# Side-chain swaps in a minibinder against a DUF302 protein

The target is a bacterial DUF302 domain-containing protein, or possibly one domain of it. The site of interest spans helical surface and neighbouring strand, and the binder is a 73-residue helical miniprotein.

Target sequence: MEEYKGFSITTEIGADISKVTSALNTILLKNGFRVIKKTDLSKEIMKDISIKWLKYHIWDIIDAEITYKILSINKYGGTFTPIRILIYEKGDNTIISVIDPRLAARLIDNPTIIELAQEMGDRIKNALAEIENKFK

Starting binder: NKKGNLSSAELLSAAEKLLKKYLPGETAERYFDIIKKNKAGSAEEALDALFAEVSDVDSNLQSFAKEFLRADQ

Structure prediction before any mutation:
């Protein structure tokens, strides 16, 4: 698991993407998140420009209580929640990358939003550690 | 080896009961068949199998999954 300059949390999983996505769904639920939207970006690209590309998924996740609290304080919180998770193939492996919610929370500069973003970031790190252990 | 607290029979009974609680009859039957076919040893394994075949996870399916995981703790 790598953290890049407070921007993203990224891990590489030694398993194919279909196995990783089914396990990630359960792991996110165990960590208090709900996947509210799944986008097959490769399929969308194929539809528009007829290019076959690598499998690339985008998942939007929320904790409804945290999301409600953030948006009740500042509606621009919708720019970083739902949290976007990237899931794409890299050779025989799978990359999971997610923006660190603390980055966007610092831009709003509200101490309650910063604490809520810290909580989300910690639970995302736990979820990524759990999926790393599952496929280790 | 078993990773949860429920026996295989208890897992299937809980899955059937909870699926019927949250989902329409035909959908509950289809999801139950997936879980039963997989012969999972825990609620987590059963959900992994289900989510491998069911890509759209609405709030009802999530409610089932949360309660099913809790039952196996």
């Amino acid at each position: 698991m790598e953290e890049y300059k407070g921007f993203s949390i990224t891990t590489e999983i030694g398993a194919d993407i279909s196995k990783v996505t089914s396990a990630l769904n359960t792991i996110l639920l165990k960590n208090g998140f709900r996947v509210i939207k799944k986008t097959d970006l490769s399929k969308e690209i194929m539809k528009d420009i007829s290019i076959k590309w690598l499998k690339y998924h985008i998942w939007d996740i929320i904790d409804a209580e945290i999301t409600y609290k953030i948006l009740s304080i500042n509606k621009y919180g919708g720019t970083f929640t739902p949290i976007r998770i990237l899931i794409y193939e890299k050779g025989d492996n799978t990359i999971i990358s997610v923006i660190d919610p603390r980055l966007a929370a610092r831009l709003i500069d509200n101490p309650t939003i910063i604490e809520l973003a810290q909580e989300m970031g910690d639970r995302i790190k736990n979820a990524l550690a759990e999926i790393e252990n599952k496929f280790k | 080896n078993k990773k949860g607290n429920l026996s295989s029979a208890e897992l299937l009974s809980a899955a059937e009961k909870l699926l019927k609680k949250y989902l329409p009859g035909e959908t509950a039957e289809r999801y139950f068949d997936i879980i039963k076919k997989n012969k999972a040893g825990s609620a987590e394994e059963a959900l992994d199998a289900l989510f491998a075949e069911v890509s759209d996870v609405d709030s009802n399916l999530q409610s089932f999954a949360k309660e099913f995981l809790r039952a196996d703790q």

All structures and effects on binding here are computed, not measured. Each variant is compared with the working design, the best so far. We begin with a binder that the model cannot place reliably on the target.

## Gln62 to Arg, Ala65 to Gln, Leu69 to Tyr

The predicted verdict on these swaps is detrimental. All put larger side chains with polar groups on the binder's fourth helix. Neither version docks convincingly, so contacts cannot explain the loss.

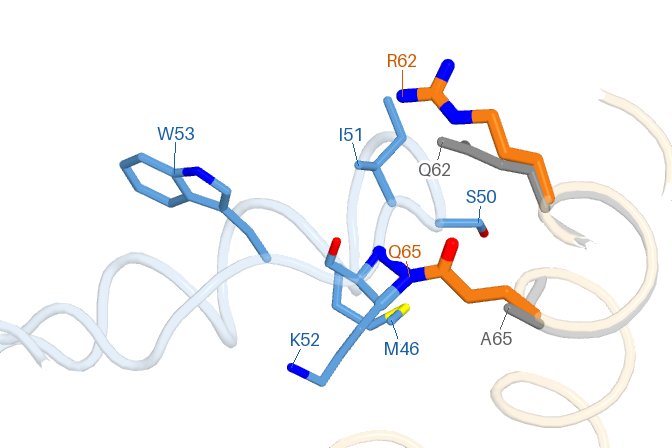
Gln62 to Arg and Ala65 to Gln near target Met46, Ser50 and Trp53, with the old binder laid onto the new pose; in close-ups, old side chains are gray, new ones orange and target residues blue. These views use one predicted model apiece and draw its polar contacts as dashes; the discussion ignores those that don't recur across predictions.

## Glu44 to Ser, Asp48 to Ala, Gln62 to Met

This variant should bind less tightly than the working design. The binder's third helix loses acidic groups and its fourth trades an amide for a hydrophobic chain, with placement still uncertain.

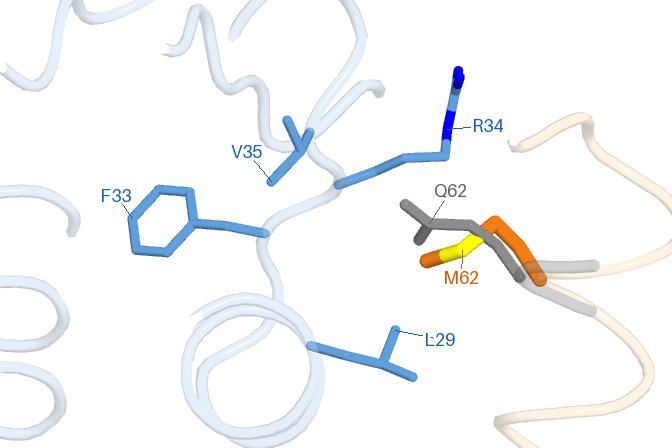
Gln62 to Met, with target Leu29, Phe33, Arg34 and Val35.

## Phe51 to Thr

Placed in the working design, Phe51 to Thr shifts predicted binding unfavorably. Losing an aromatic ring from the third helix may cost packing surface, but there is no dependable pose to check.

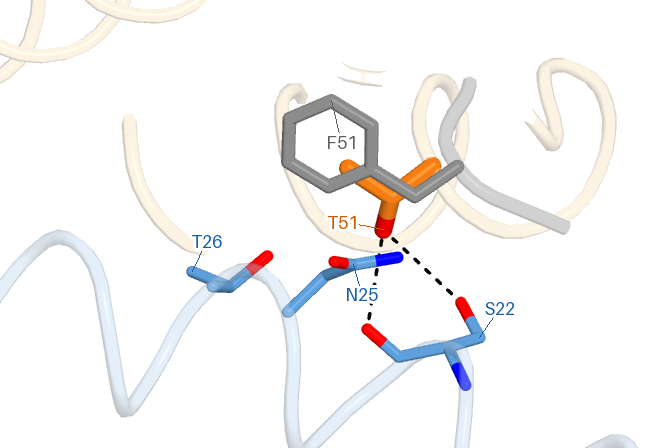
Phe51 to Thr, with target Ser22, Asn25 and Thr26.

## Ser59 to Gln, Ala65 to Leu, Leu69 to Met

In the model, this variant performs worse than the working design. These changes to the fourth helix again leave the docking unresolved, so we keep the starting sequence.

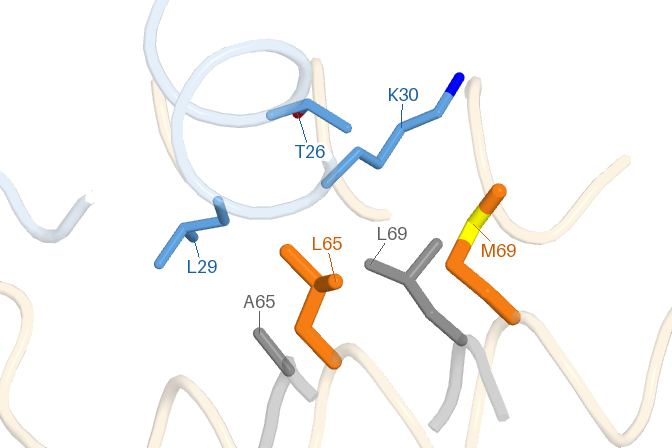
Ala65 to Leu and Leu69 to Met, with target Thr26, Leu29 and Lys30.

## Val57 to Thr

The computed verdict on Val57 to Thr is strongly beneficial. A credible pose appears for the first time. Thr57, in the loop between the binder's third and fourth helices, lies against target Val35, Ile36 and Lys38, and its backbone hydrogen-bonds to target Arg34.

Threonine replaces one of valine's methyls with a hydroxyl. A less greasy side chain may sit more easily beside this partly charged strand, although the contacts show no specific job for the hydroxyl. Thr57 enters the working design.

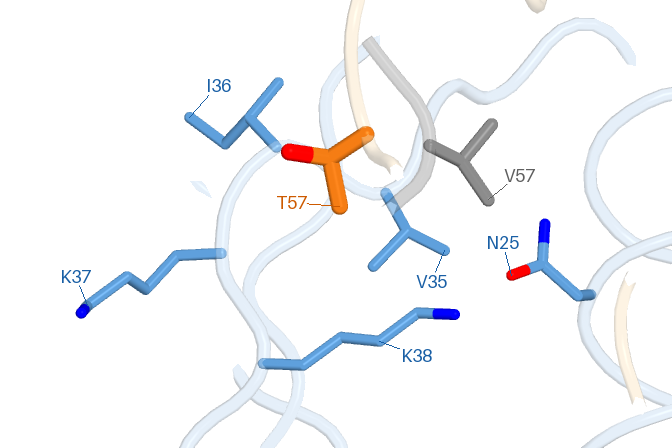
Val57 to Thr, with target Asn25, Val35, Ile36, Lys37 and Lys38.

## Asp48 to Glu

The Asp48 to Glu variant should bind less tightly than the working design. On the binder's third helix, Asp48 hydrogen-bonds to target Thr26 and forms a salt bridge with Lys134. Glutamate keeps the bridge and rests on target Ala23, but gives up the hydrogen bond.

Binder Glu44 also loses its bridge to target Lys134, and binder Phe51 leaves target Ser22 and Thr26. The charge is unchanged, so the extra methylene probably disturbs how the helix sits.

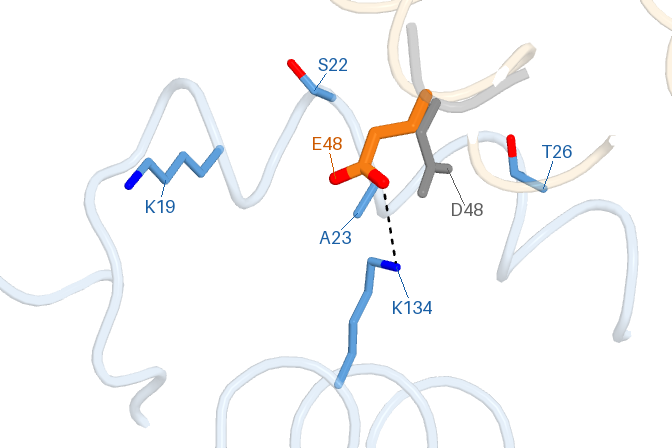
Asp48 to Glu, with target Ala23, Thr26 and Lys134.

## Ser55 to Tyr, Ser59 to Trp, Ala65 to Tyr

Together, these swaps shift predicted binding sharply for the worse. Beforehand, binder Ser55 in the loop grazes target Lys38, while on the fourth helix Ser59 rests against target Arg34 and Ala65 brushes Leu29. With aromatic rings at all three, the model can no longer place the binder. Crowding is plausible, but we cannot single out a position.

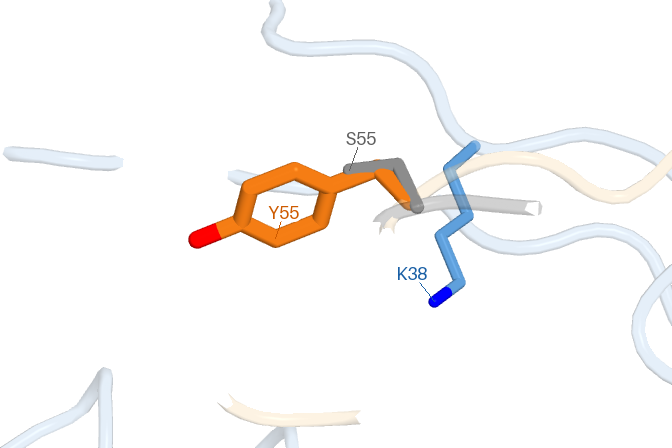
Ser55 to Tyr, with target Lys38.

## Asp48 to Ser, Ala52 to Tyr, Ser59 to Ala

Against the target, this variant is predicted to perform far worse than the working design. Binder Ser48 loses aspartate's bonds to target Thr26 and Lys134, and Ala59 only skims Arg34. Binder Tyr52 reaches target Ser18 and Ser22, where alanine hardly met Ser22.

Other contacts form, including a hydrogen bond from binder Gln62 to target Asn25, but binder Leu47 leaves target Thr26 and Phe51 leaves both Thr26 and Leu29. The gains apparently cannot pay for loosening the third helix.

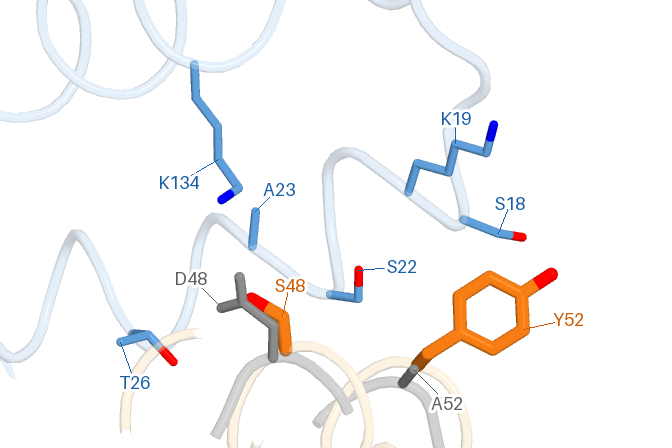
Asp48 to Ser and Ala52 to Tyr, with target Ser18, Ser22, Thr26 and Lys134.

## Glu44 to Asp, Asp48 to Gly, Leu69 to Ile

The modelled verdict here is detrimental. Binder Glu44 bridges target Lys30 and Lys134, whereas the shorter aspartate reaches only Lys30. Gly48 has no side chain to offer target Thr26 or Lys134, and binder Phe51 loses its packing.

On the fourth helix, Ile69 sits more closely on target Lys30 than leucine does, and Lys66 meets target Leu29. Leaving target Lys134 without an acidic partner may outweigh both gains.

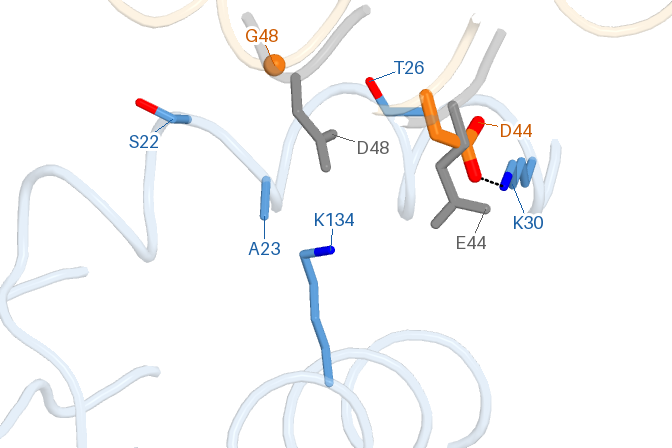
Glu44 to Asp and Asp48 to Gly, with target Thr26, Lys30 and Lys134.

## Thr57 to Ala, Ser63 to Asp, Lys66 to Leu

This variant should bind more tightly than the working design. Binder Ser63 and Lys66, on the fourth helix, have no lasting target contacts. Now Asp63 forms a salt bridge with target Arg34, and Leu66 nestles against Leu29: acid meets base, and hydrocarbon meets hydrocarbon.

In the loop, Ala57 stays on target Val35 and Ile36, trades Lys38 for Lys37 and loses the backbone bond to Arg34. Evidently this pose does not require threonine's hydroxyl. Binder Gln62 gains hydrogen bonds to target Asn25 and the Val35 backbone, while the third helix loosens its hold on target Thr26. The swaps share the credit, and all are carried forward.

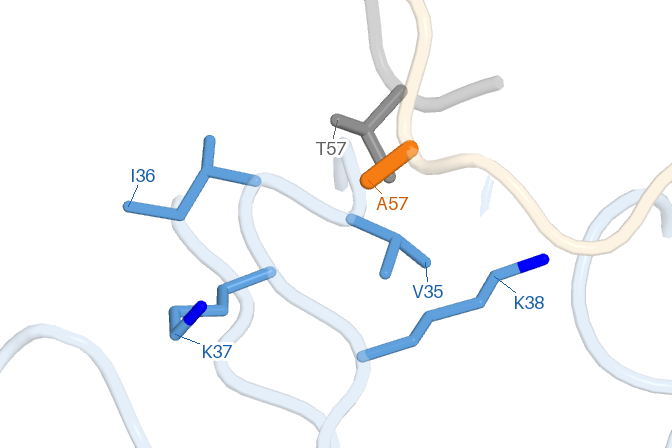
Thr57 to Ala, with target Val35, Ile36, Lys37 and Lys38.

## Leu47 to Ala, Ser59 to Asp, Gln73 to Ser

Added to the working design, these swaps shift predicted binding favorably. Binder Ser59 by now only grazes target Arg34, whereas Asp59 engages it through both a salt bridge and a backbone hydrogen bond. Position 47 just brushes target Thr26 with either residue, and terminal position 73 has no lasting contact.

Binder Asp48 regains its hydrogen bond to target Thr26, and Phe51 gains Leu29 while leaving Ser22. The new acid is the likeliest contributor, though it is not tested alone. We keep all three swaps.

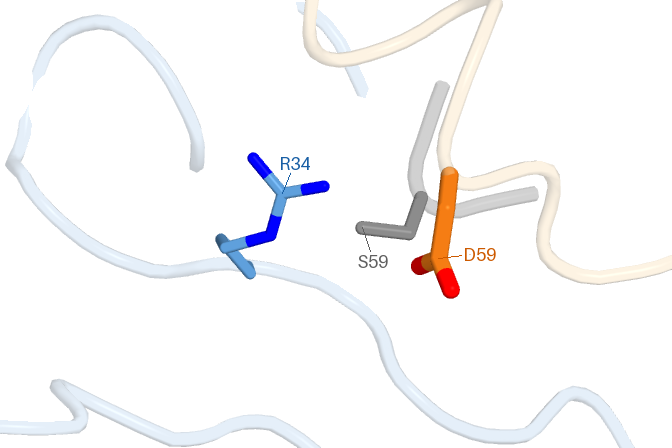
Ser59 to Asp, with target Arg34.

## Phe51 to Tyr, Asp56 to Glu, Gln62 to Tyr

In the model, this variant performs far worse than the working design, and no reliable pose survives. Before the swaps, binder Phe51 lies on target Asn25 and Leu29, and Asp56 skims Lys38. Binder Gln62 rests on target Leu29 while bonding to Asn25 and the Val35 backbone. Tyrosine is unlikely to reproduce that amide's geometry, and an added hydroxyl at 51 may also be hard to accommodate.

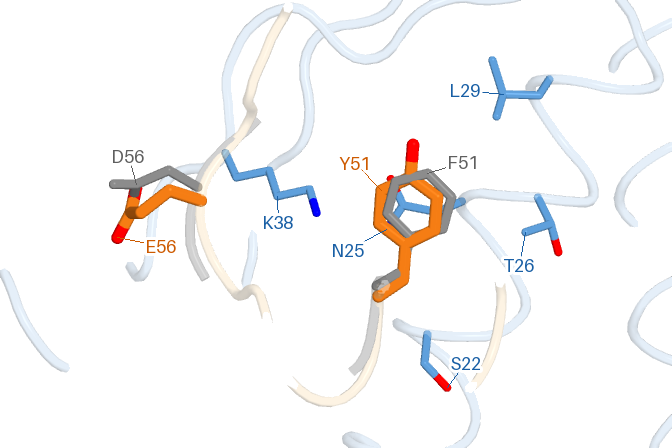
Phe51 to Tyr and Asp56 to Glu, with target Asn25, Leu29 and Lys38.

## Phe51 to Asn, Ala57 to Ser, Leu66 to Phe

The predicted verdict is strongly detrimental, and the docking again becomes uncertain. Binder Phe51 and Leu66 both cover target Leu29 in the working design, while Ala57 fits against the strand. Asparagine removes hydrophobic surface, serine adds polarity and phenylalanine adds bulk, and any of these could disrupt the fit.

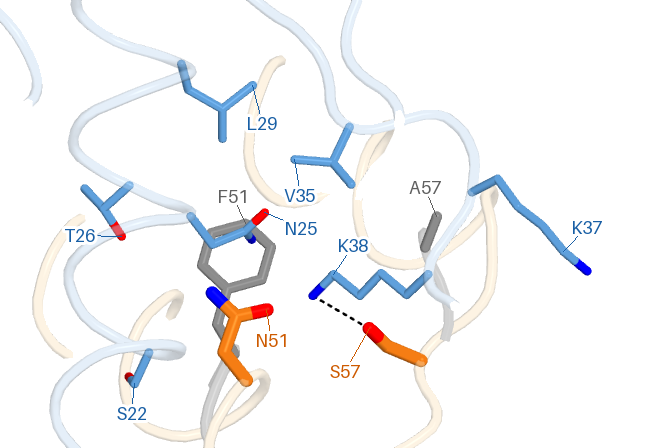
Phe51 to Asn and Ala57 to Ser, with target Asn25, Leu29, Val35 and Lys37.

## Tyr22 to His

The Tyr22 to His variant should bind about as well as the working design. Neither ring, on the binder's first helix, keeps contact with the target, which probably explains the indifference. Tyrosine stays.

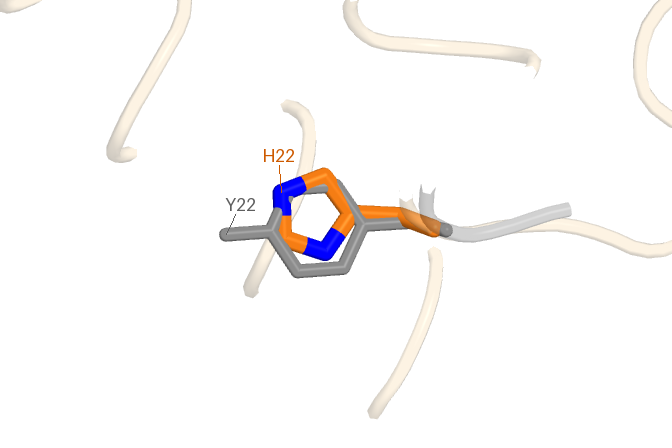
Tyr22 to His, with no target residue near enough to draw.

## Glu29 to Lys

Placed in the working design, Glu29 to Lys leaves predicted binding about where it was. This position on the binder's second helix has no steady target partner, so even reversing its charge seems to matter little. Glutamate stays.

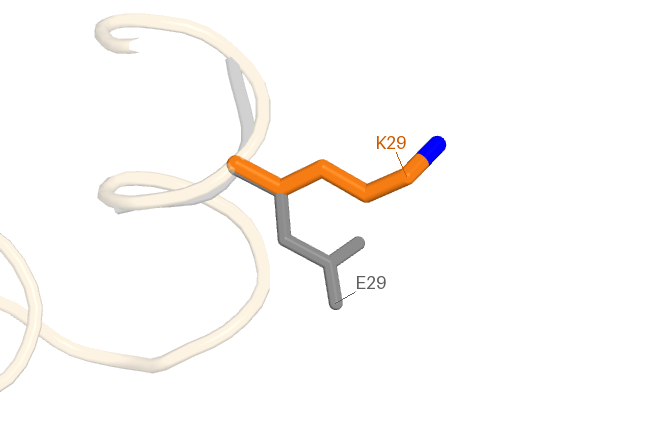
Glu29 to Lys, with no target residue close enough to show.

## Phe51 to Pro, Ala52 to Gly, Leu69 to Ile

This variant is computed to perform far worse than the working design, with no trustworthy pose. The swaps replace binder Phe51 on target Asn25 and Leu29, Ala52 near target Ser22, and Leu69 on target Thr26. Proline and glycine both tend to destabilize helices, so the third helix may suffer in shape as well as losing its ring.

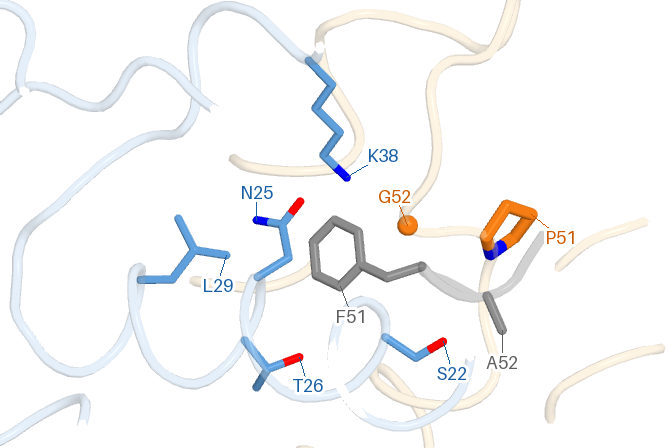
Ala52 to Gly and Phe51 to Pro, with the variant laid onto the earlier design's pose beside target Ser22, Asn25 and Leu29.

## Tyr22 to His, Pro24 to Asp, Glu29 to Lys

The modelled verdict on this combination is inconsequential. None of these binder positions, including loop residue 24, holds a target contact before or after. Binder Ala47 settles onto target Thr26 without evident benefit, and the working design stands.

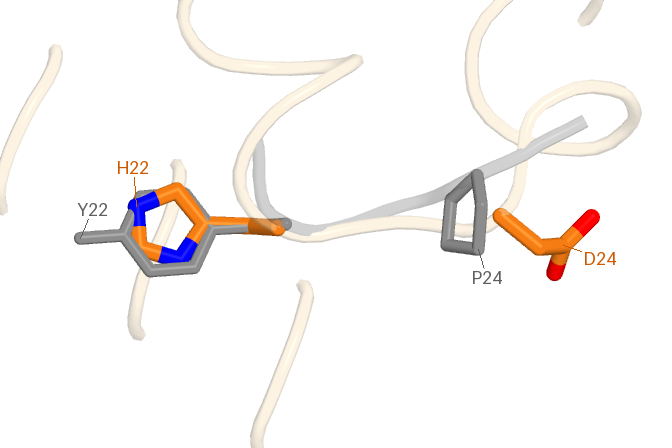
Tyr22 to His and Pro24 to Asp, with no target residue within drawing range.

## The final design

The best design is the one completed by Leu47 to Ala, Ser59 to Asp and Gln73 to Ser. It also carries Ala57, Asp63 and Leu66. Its predicted binding is far better than the starting binder's, and its interface is modelled with confidence.

Final binder: NKKGNLSSAELLSAAEKLLKKYLPGETAERYFDIIKKNKAGSAEEAADALFAEVSDADDNLQDFALEFLRADS

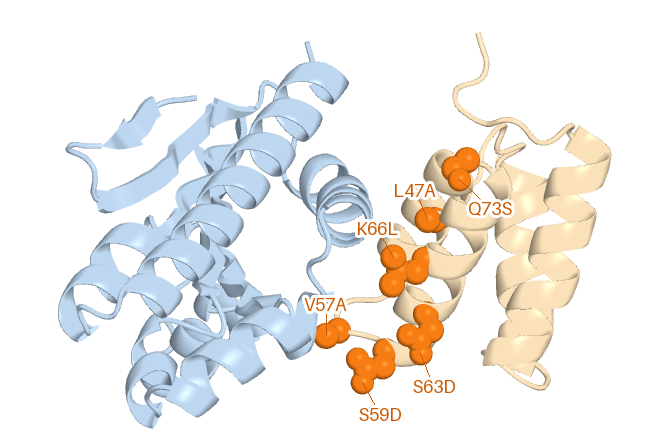
The whole final complex, with the target pale blue, the binder pale orange and side chains that differ from the start as orange spheres.

## What the target wants

The predictions favor acids facing the target's basic residues. Binder Asp59 and Asp63 pair with target Arg34. Binder Glu44 pairs with target Lys30 and Lys134, despite sitting near the like charge of target Glu130. Length matters at binder position 48, where aspartate engages target Thr26 and Lys134 and outperforms glutamate.

Between these charged anchors, the model favors hydrophobic packing, with binder Phe51 and Leu66 on target Leu29 and binder Leu69 on target Thr26. Binder Gln62 supplies an amide that links target Asn25 to the Val35 backbone. Loop position 57 suits a small residue against the target strand: threonine beats valine, and alanine serves in the final design.

The predictions argue against replacing binder Phe51 or Gln62, stripping the third helix of its acids, putting proline or glycine in that helix, or adding large rings around the loop and fourth helix. Most of those warnings come from combined swaps, so individual blame is uncertain. The swaps tried at binder positions 22, 24 and 29, away from the interface, make little predicted difference.